The binder, a nanobody, covers a mostly helical face of a phage protein from Lactobacillaceae. Greasy helix side chains form the middle of this surface, with polar and charged residues around them and an acidic loop along one edge. Structures and binding effects here are all model predictions, not laboratory findings.

Target sequence: MSDDELLLILKTNLGISSTTRDTYLKPLLKSTRDELVNQKGIPVDDVTSEMFLVDLTAFRYRNRGEGVMPRNLAYRLHNLMIHRQGEQSRAASTDGGGD

Starting binder sequence: EVQLLESGGGLVQPGGSLRLSCAASGRYFQAYVLAWFRQAPGKERELVSEIKIDGSTNYADSVKGRFTISRDNSKNTLYLQMNSLKPEDTAVYYCNARYRGSSTALEYWGQGTLVTVSS

Co-folded model of the target and the binder:
């Protein structure tokens, strides 16, 4: 899914219908993606991880980048990190299927 | 994963109308491109209409102006309003959901609902 498509979903979740906030939302989505990929080792390449990116970005927008991550987001992050570790343990014959 | 269940098929006279529904179960319905396909006896399955994440739509030439696709992400439901039905619209109609990520693609099909248009 493209970043433009993810931005549409993000803006819908936030109740935003205009482009006024795009100069803030686009960099926020990108920096959140870069954190997940570069610092957490989550490639953000399937429906589960992409929807987590959207929901985490929405949380950061509503809380101005501050606050304790809600329990449901913390569980989803933990599960993505465990799943990533499991993929690293398997042979290359494992194709990207549904989660 | 996504499970899809069509409803609203039946027998209708030419010029009549039907409304098909497809109820989706599972997560992240809003991330899927949704479509209706149909298959008439002895023919290949063909795309009828699709609706993308941004709400944009495409229609087969044979149904333009008569059929309207829509989606309601809050109800996890896809619709097809079929007006001015013709005998050549007789087919099994299938709901389809597609996701295309950077490393994976997912596709789900419903069981189908029969639409018969006959006098």
């Amino acid at each position: 899914m493209s970043d433009d498509e993810l931005l549409l979903i993000l803006k819908t979740n936030l109740g935003i219908s205009s482009t006024t906030r795009d100069t803030y939302l686009k960099p926020l989505l990108k920096s959140t993606r870069d954190e997940l990929v570069n610092q957490k080792g989550i490639p953000v390449d399937d429906v589960t991880s992409e929807m987590f990116l959207v929901d985490l970005t929405a949380f950061r927008y509503r809380n101005r980048g501050e606050g304790v991550m809600p329990r449901n987001l913390a569980y989803r992050l933990h599960n993505l990190m465990i799943h990533r570790q499991g993929e690293q343990s398997r042979a290359a014959s494992t194709d990207g299927g549904g989660d | 994963e996504v499970q899809l269940l069509e409803s609203g098929g039946g027998l209708v006279q030419p010029g009549g109308s039907l409304r098909l529904s497809c109820a989706a179960s599972g997560r992240y319905f809003q991330a899927y491109v949704l479509a209706w396909f149909r298959q008439a006896p002895g023919k290949e399955r063909e795309l009828v209409s699709e609706i993308k994440i941004d709400g944009s739509t495409n229609y087969a030439d044979s149904v333009k102006g008569r059929f309207t696709i829509s989606r309601d992400n809050s109800k996890n439901t896809l619709y097809l309003q079929m007006n001015s039905l013709k005998p050549e619209d007789t087919a099994v109609y299938y709901c389809n959901a597609r996701y295309r990520g950077s490393s994976t693609a997912l596709e789900y099909w419903g069981q189908g609902t029969l639409v018969t248009v006959s006098s």

On the target, the helices contribute L6, I9, T12 and N13 from one stretch and V47, E50, M51, V54 and D55 from another, with R76 and R84 nearby. M1, D45 and D46 lie in loops. In the starting model, the binder's CDR1 places Y28 on V47, T48 and M51, and A31 on M51. I53 of CDR2 packs on M1 and I9. In CDR3, Y99 packs on M1, D46 and V47 and hydrogen-bonds to E50 and to the backbone of D46 and V47, while S103 hydrogen-bonds to D45. Each candidate below is compared with the parent sequence, the best design reached so far.

## Q30Y/A31W

The first candidate changes two neighbouring CDR1 residues. With Q30Y/A31W in place, the binder is predicted to outperform the parent sequence. Q30 makes only marginal contact with I9 and M51, whereas Y30 packs on I9, T12 and N13 and hydrogen-bonds to N13. A31 reaches M51 alone; W31 spreads over M1, L6, I9, E50, M51 and V54. The pose also shifts, and Y28 gains hydrogen bonds to D55 and R76. The larger aromatic surface probably suits this greasy patch, though the two substitutions cannot be separated. Both are carried forward.

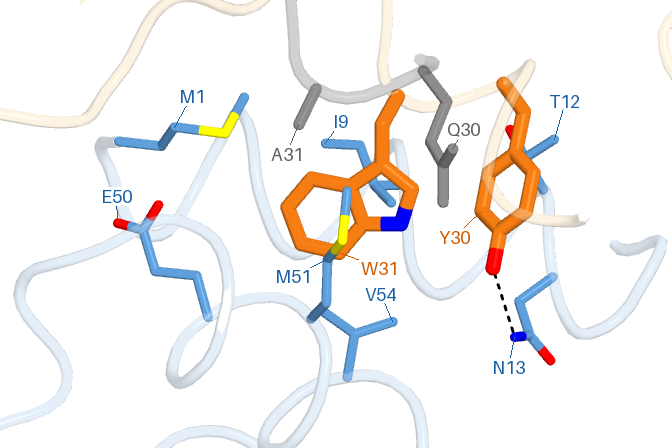
Close-up of Q30Y/A31W, with the old side chains in gray, the new ones in orange and target residues including I9, N13, M51 and V54 in blue. Here and below, any dashes link polar atoms that lie close in one sampled model; the text goes by what most predictions agree on, which may be fewer bonds.

## G101S

This candidate alters a CDR3 residue beside the acidic loop. Checked in silico, G101S looks like a binder upgrade. G101 lies close to M1 and E50 without making much of either; the S101 side chain hydrogen-bonds to the backbone of D45. Y99 also gains hydrogen bonds to the backbone of D46 and V47. A small hydroxyl group, which glycine lacks, plausibly explains the gain. S101 joins the parent sequence.

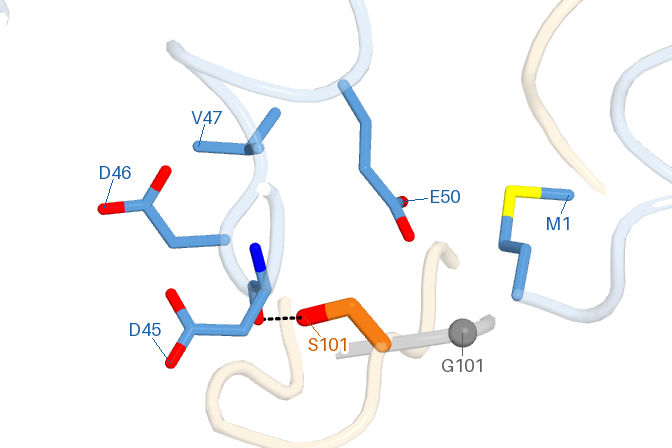
Close-up of G101S near target residues M1, D45, D46, V47 and E50.

## V33T/S102R

Here one substitution falls in CDR1 and the other in CDR3. Against the target, the V33T/S102R form is predicted to perform better than the parent sequence. The contacts offer little explanation. Neither V33 nor T33 touches the target steadily, and R102 gives up the serine's side-chain hydrogen bond to the backbone of D45, keeping only a glancing contact there. Nearby, T104 now packs on V47. Arginine's positive charge may suit the acidic loop, but the gain belongs to the pair. Both changes are kept.

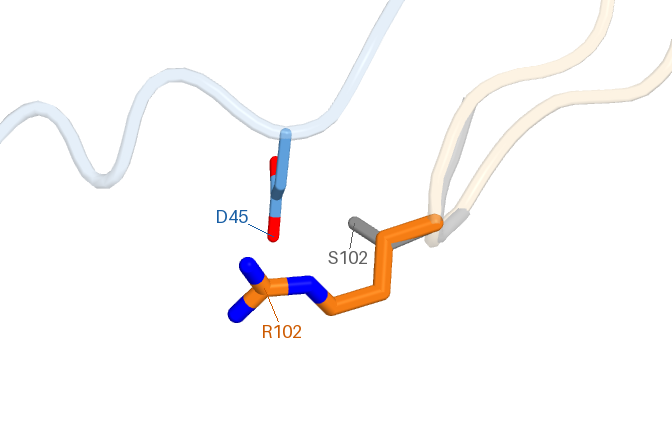
Close-up of S102R, with target residue D45 drawn.

## Y30D

This candidate returns to CDR1 position 30. Binding was evaluated computationally for Y30D, which is predicted to hurt binding severely. In the parent sequence, Y30 packs on I9, T12 and N13 and hydrogen-bonds to N13. The model does not place D30 reliably, so its new contacts cannot be read. Aspartate is smaller, charged and not aromatic, which probably makes it a poor replacement beside I9. The parent sequence stands.

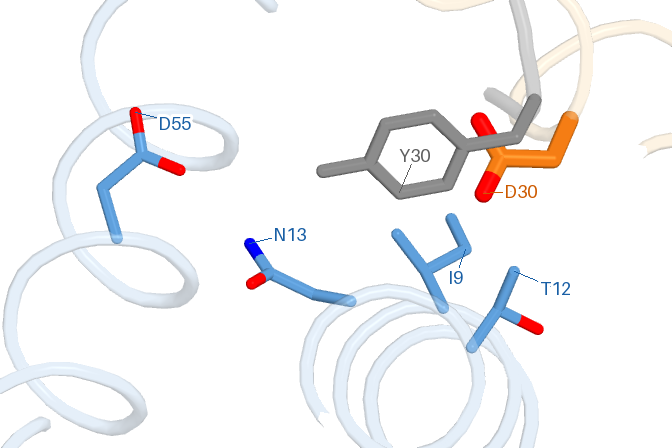
Close-up of Y30D near target residues I9, T12, N13 and D55.

## Y28N

The next substitution is at the start of CDR1. With Y28N in place, the binder is predicted to underperform the parent sequence by a wide margin. Y28 packs on M51 and hydrogen-bonds to both D55 and R76; N28 merely grazes M51. The binder's R27 also loses its salt bridge with D55, and Y30 no longer packs on N13. Asparagine is polar but much smaller than tyrosine, so it probably cannot fill the same space. Y28 is retained.

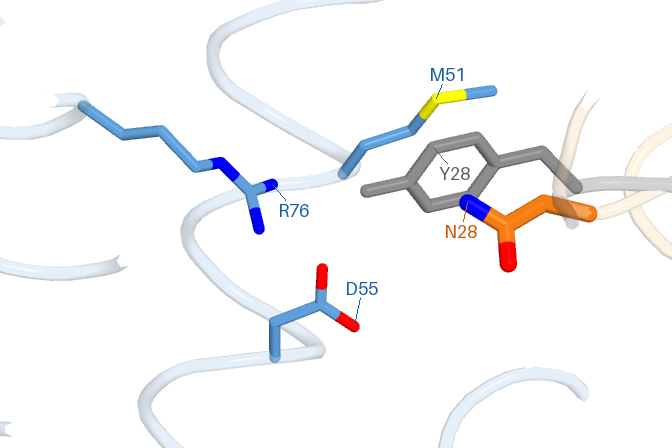
Close-up of Y28N near target residues M51, D55 and R76.

## S103K

This CDR3 residue sits directly against the acidic loop. Checked in silico, S103K looks like a binder upgrade. Both residues pack on D45 and share a backbone-to-backbone hydrogen bond with it. The lysine replaces the serine's side-chain hydrogen bond to the D45 backbone with a salt bridge to D45, despite lying near the like-charged R84. R102 also packs on D45, and T104 gains a hydrogen bond to the backbone of V47. The opposite charges of K103 and D45 likely favor the change, and K103 enters the parent sequence.

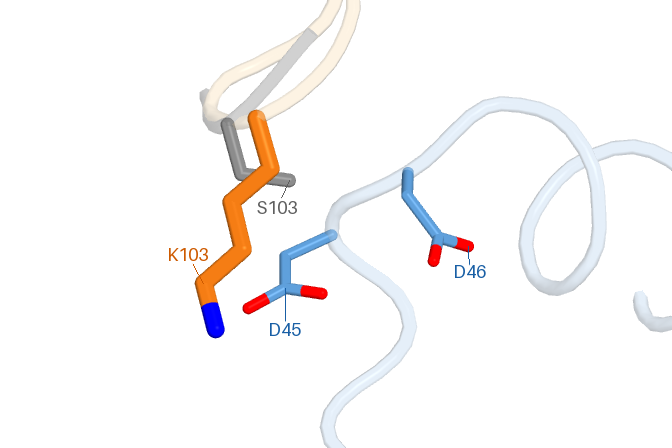
Close-up of S103K near target residues D45 and D46.

## W31A

This candidate restores the starting design's alanine at position 31 of CDR1 while leaving Y30 in place. Against the target, the W31A form is predicted to perform worse than the parent sequence. W31 packs on M1, L6, I9, E50, M51 and V54; A31 keeps only I9 and M51. Y28, I53 and Y99 each pick up a packing contact, but Y99 loses its hydrogen bonds to the backbone of D46 and V47. The loss of a large aromatic surface is the likely reason. W31 stays.

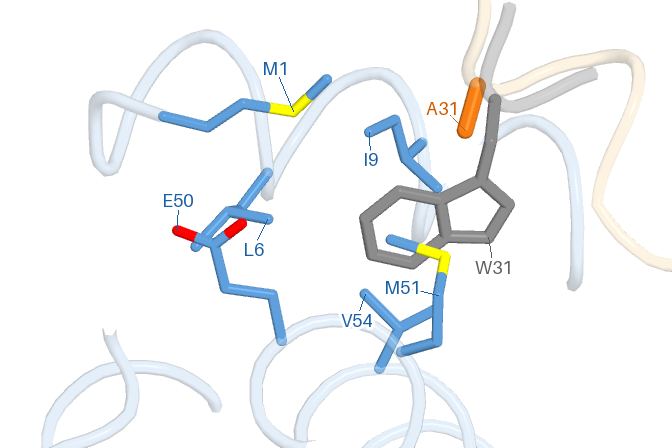
Close-up of W31A near target residues M1, L6, I9, E50, M51 and V54.

## Y28L

Position 28 now receives a greasy side chain. Binding was evaluated computationally for Y28L, which is predicted to hurt binding severely. L28 still packs on M51, but the hydrogen bonds of Y28 to D55 and R76 are gone, and Y99 loses one to the backbone of D46. Since packing on M51 survives, the missing polar group is a reasonable suspect. The parent sequence is unchanged.

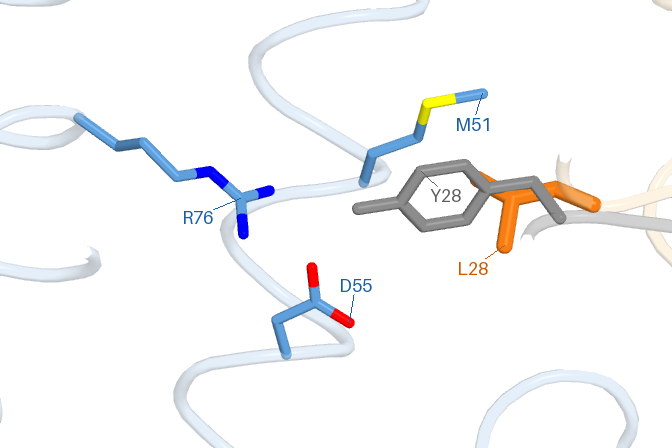
Close-up of Y28L near target residues M51, D55 and R76.

## W31A/K103S

This candidate reverts one CDR1 and one CDR3 residue together. With W31A/K103S in place, the binder is predicted to underperform the parent sequence by a wide margin. A31 again keeps only I9 and M51, while S103 loses the salt bridge with D45 and regains a side-chain hydrogen bond to its backbone. Y99 loses its backbone hydrogen bonds to D46 and V47. W31A alone is predicted to do less harm, so giving up the lysine's charge probably adds to the damage. Neither reversion is kept.

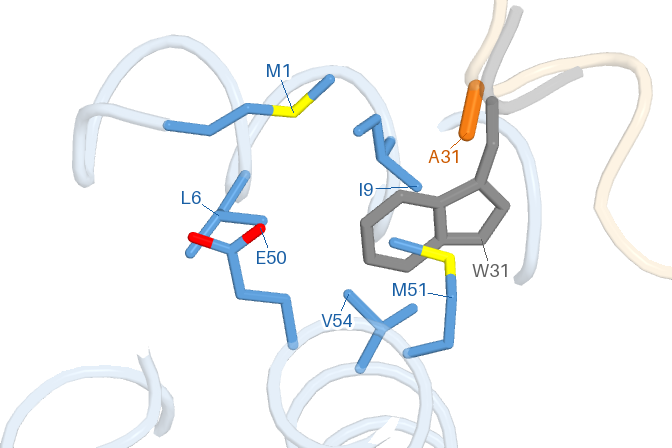
Close-up of W31A in the W31A/K103S candidate, near target residues M1, L6, I9, E50, M51 and V54.

## Y30V/D54P

A CDR1 substitution is paired here with one in CDR2. Checked in silico, Y30V/D54P looks like a severe binder downgrade. V30 packs only on T12, losing I9, N13 and the hydrogen bond to N13. P54 packs on L8, which D54 scarcely meets. Y28 loses its hydrogen bond to D55, and L106 no longer packs on V47. Valine's smaller, nonpolar side chain may be to blame, but the effect of D54P is not isolated. Neither is adopted.

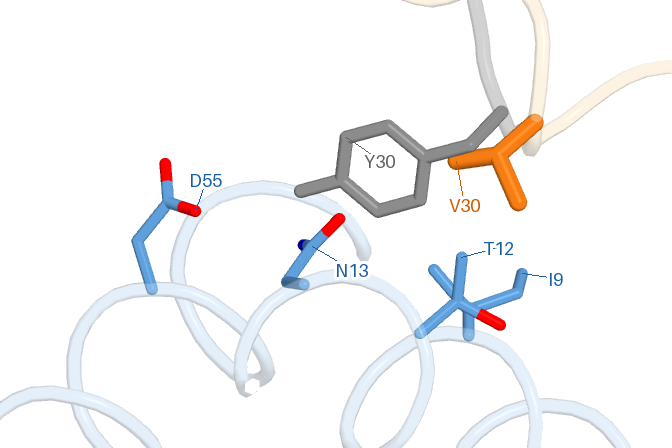
Close-up of Y30V near target residues I9, T12, N13 and D55.

## Y99Q

This substitution changes the central tyrosine of CDR3. Against the target, the Y99Q form is predicted to perform far worse than the parent sequence. Q99 still packs on M1 and V47 but makes none of the tyrosine's hydrogen bonds, whether to E50 or to the backbone of D46 and V47. T104 also stops packing on V47. Glutamine is polar yet lacks an aromatic ring, so polarity alone is probably not enough here. Y99 remains.

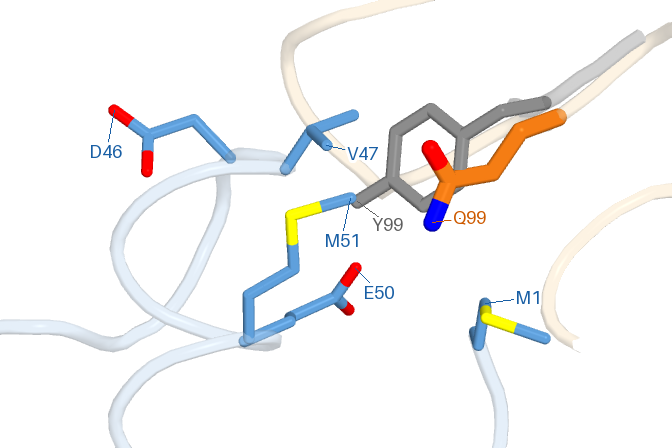
Close-up of Y99Q near target residues M1, D46, V47, E50 and M51.

## Y32M

Position 32 lies at the margin of the CDR1 contact. Binding was evaluated computationally for Y32M, which is predicted to hurt binding. Y32 only brushes M51, and M32 has no steady contact, so direct contacts explain little. The differences lie in its neighbours: Y28 loses its hydrogen bond to D55, Y30 its packing on N13, and Y99 a hydrogen bond to the backbone of D46. The tyrosine may therefore help indirectly. It is retained.

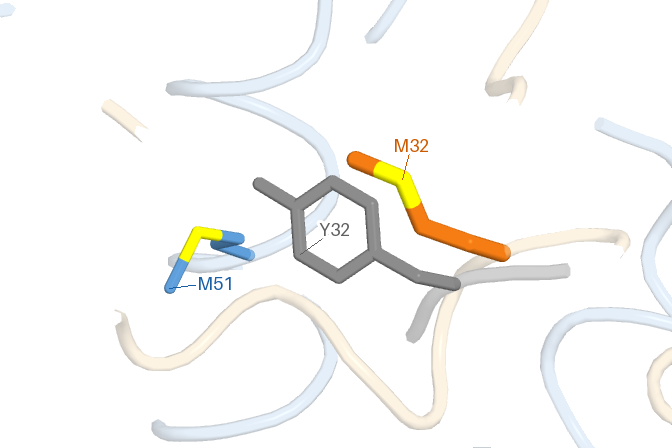
Close-up of Y32M, with target residue M51 drawn.

## Y30M/W31A

Both aromatic residues at the centre of CDR1 are replaced in this candidate. With Y30M/W31A in place, the binder is predicted to underperform the parent sequence by a wide margin. M30 keeps I9 and T12 but loses N13, both as a packing partner and as a hydrogen-bond partner. A31 retains only I9 and M51. Y99 again loses its backbone hydrogen bonds to D46 and V47. The predicted loss exceeds that of W31A alone, so Y30M probably contributes. The parent sequence stands.

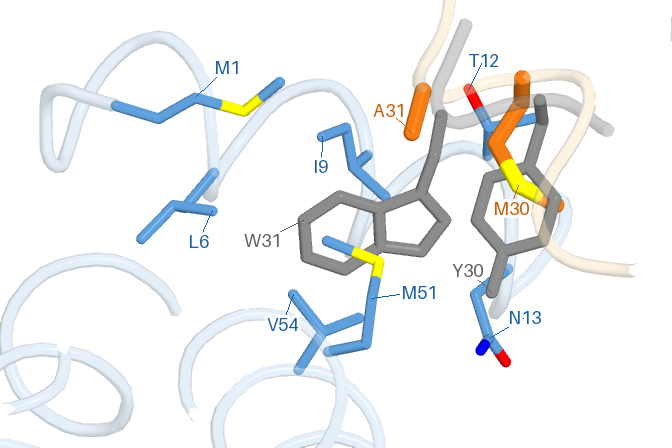
Close-up of Y30M/W31A near target residues L6, I9, T12, N13, M51 and V54.

## S101Y

This candidate puts a large aromatic residue at CDR3 position 101. Checked in silico, S101Y looks like a severe binder downgrade. Y101 packs on M1, D45 and E50 and hydrogen-bonds to the backbone of M1, but the serine's hydrogen bond to the backbone of D45 disappears. So do the Y99 hydrogen bonds to the backbone of D46 and V47. The bulk of tyrosine probably disturbs its surroundings despite its own new contacts. S101 stays.

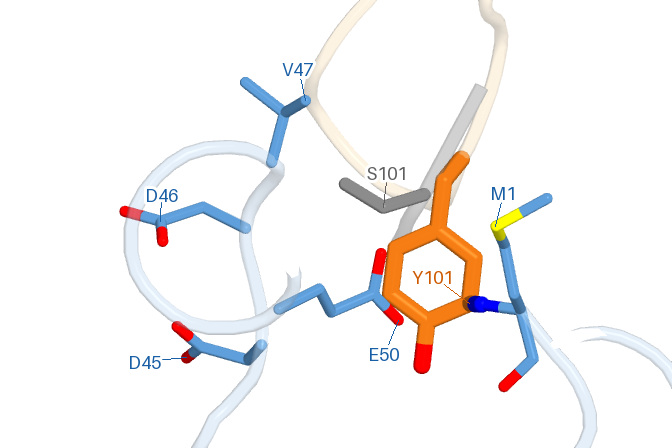
Close-up of S101Y near target residues M1, D45, D46, V47 and E50.

## Y99F/S101K

Two CDR3 positions change at once. Against the target, the Y99F/S101K form is predicted to perform far worse than the parent sequence. Neither new side chain is placed reliably, so no replacement contacts can be described. Phenylalanine keeps the ring of Y99 but not the hydroxyl, while lysine is larger than serine and charged. Either change could matter, and their shares remain unknown. Neither is carried forward.

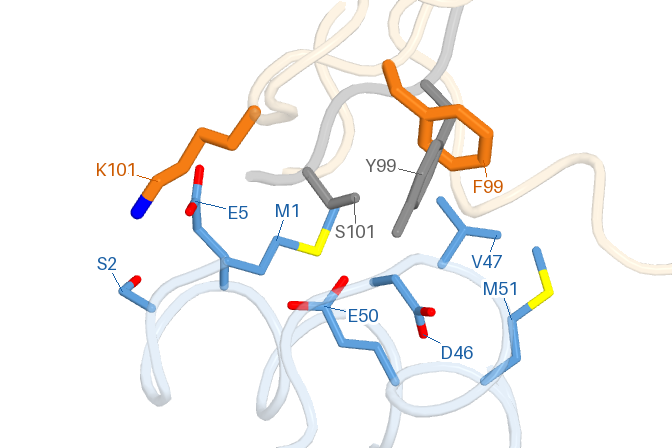
Close-up of Y99F/S101K near target residues including M1, D46, V47 and E50.

## Y32I/Y99M

This candidate replaces one tyrosine in CDR1 and another in CDR3. Binding was evaluated computationally for Y32I/Y99M, which is predicted to hurt binding severely. I32 gains packing on M1 and I9, and M99 packs on M1, V47 and M51, but all the hydrogen bonds of Y99 are lost. W31 also loses L6, and T104 loses V47. Greasy contact probably does not replace the polar role of Y99, though the pair obscures each share. Both tyrosines remain.

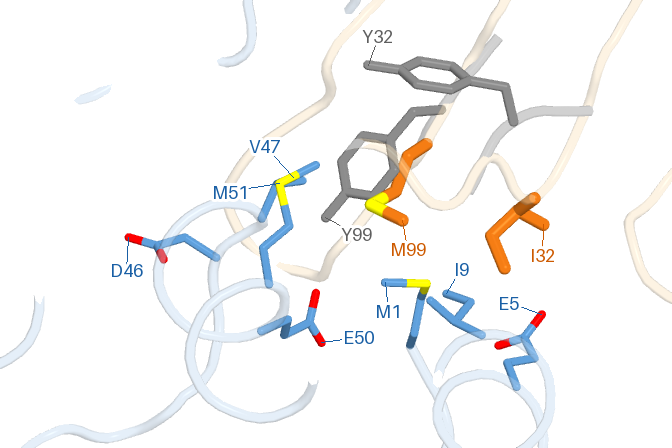
Close-up of Y32I/Y99M near target residues including M1, I9, V47, E50 and M51.

## S101R

Position 101 now receives a long, positively charged side chain. With S101R in place, the binder is predicted to underperform the parent sequence by a wide margin. R101 packs on M1 and E50 and forms a salt bridge with E50. In exchange, the serine's hydrogen bond to the D45 backbone, the Y99 hydrogen bonds to the backbone of D46 and V47, and the packing of R102 on D45 all vanish. Arginine's size probably costs more here than its charge returns. S101 is kept.

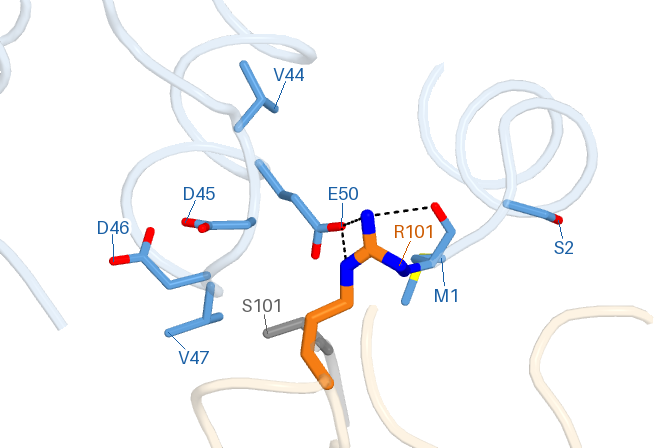
Close-up of S101R near target residues including M1, D45, D46, V47 and E50.

## I53A

The last candidate trims a greasy CDR2 residue. Checked in silico, I53A looks like a severe binder downgrade. I53 packs on E5 and I9, while A53 hardly meets I9. D54 gains packing on L8, which does not appear to compensate. Alanine's smaller side chain probably leaves too little greasy contact. I53 is retained.

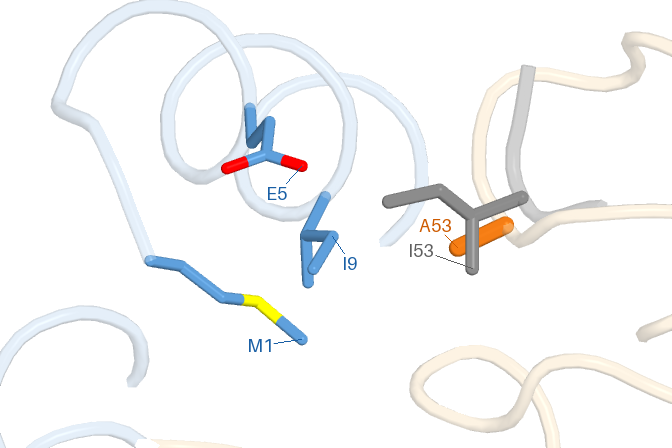
Close-up of I53A near target residues M1, E5 and I9.

## What this surface favors

The best design overall carries Q30Y, A31W, V33T, G101S, S102R and S103K, and is predicted to bind far better than the starting binder.

Final binder sequence: EVQLLESGGGLVQPGGSLRLSCAASGRYFYWYTLAWFRQAPGKERELVSEIKIDGSTNYADSVKGRFTISRDNSKNTLYLQMNSLKPEDTAVYYCNARYRSRKTALEYWGQGTLVTVSS

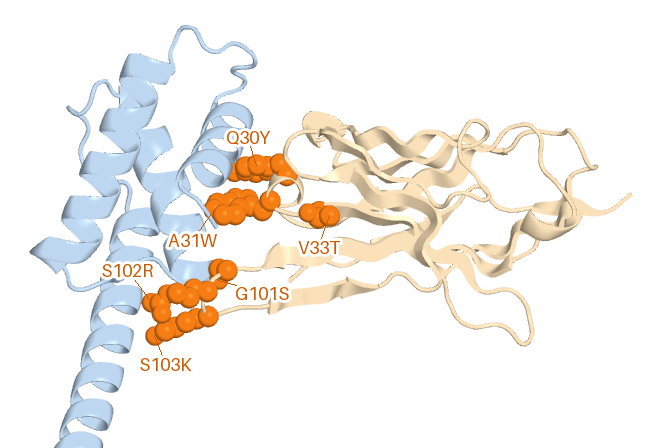
The whole final complex, with the target in pale blue, the binder in pale orange and the side chains that differ from the start as orange spheres.

For this target, the predictions favor a CDR1 rich in aromatic residues. Position 31 calls for a broad ring system over M1, L6, I9, M51 and V54, and alanine is too small. Positions 28 and 30 favor tyrosine, which combines packing with hydrogen bonds, to D55 and R76 from Y28 and to N13 from Y30. At position 28, neither a small polar residue nor a purely greasy one suffices. At position 30, aspartate is strongly disfavored, while the evidence against valine and methionine comes from paired changes. Position 32 favors tyrosine over methionine, for reasons the contacts leave unclear.

In CDR2, position 53 needs a greasy side chain larger than alanine. In CDR3, Y99 pairs packing with hydrogen bonds to E50 and the nearby backbone. Glutamine is a poor substitute, and phenylalanine and methionine fared badly only alongside other changes. Position 101 favors small serine over glycine, tyrosine or arginine, even when the larger residues form contacts of their own. Lysine at 103 suits the acidic D45; arginine at 102 may do so too, though its benefit was never separated from that of V33T. The pattern to avoid is trading the hydrogen bonds around D45, D46 and V47 for bulk or charge at position 101.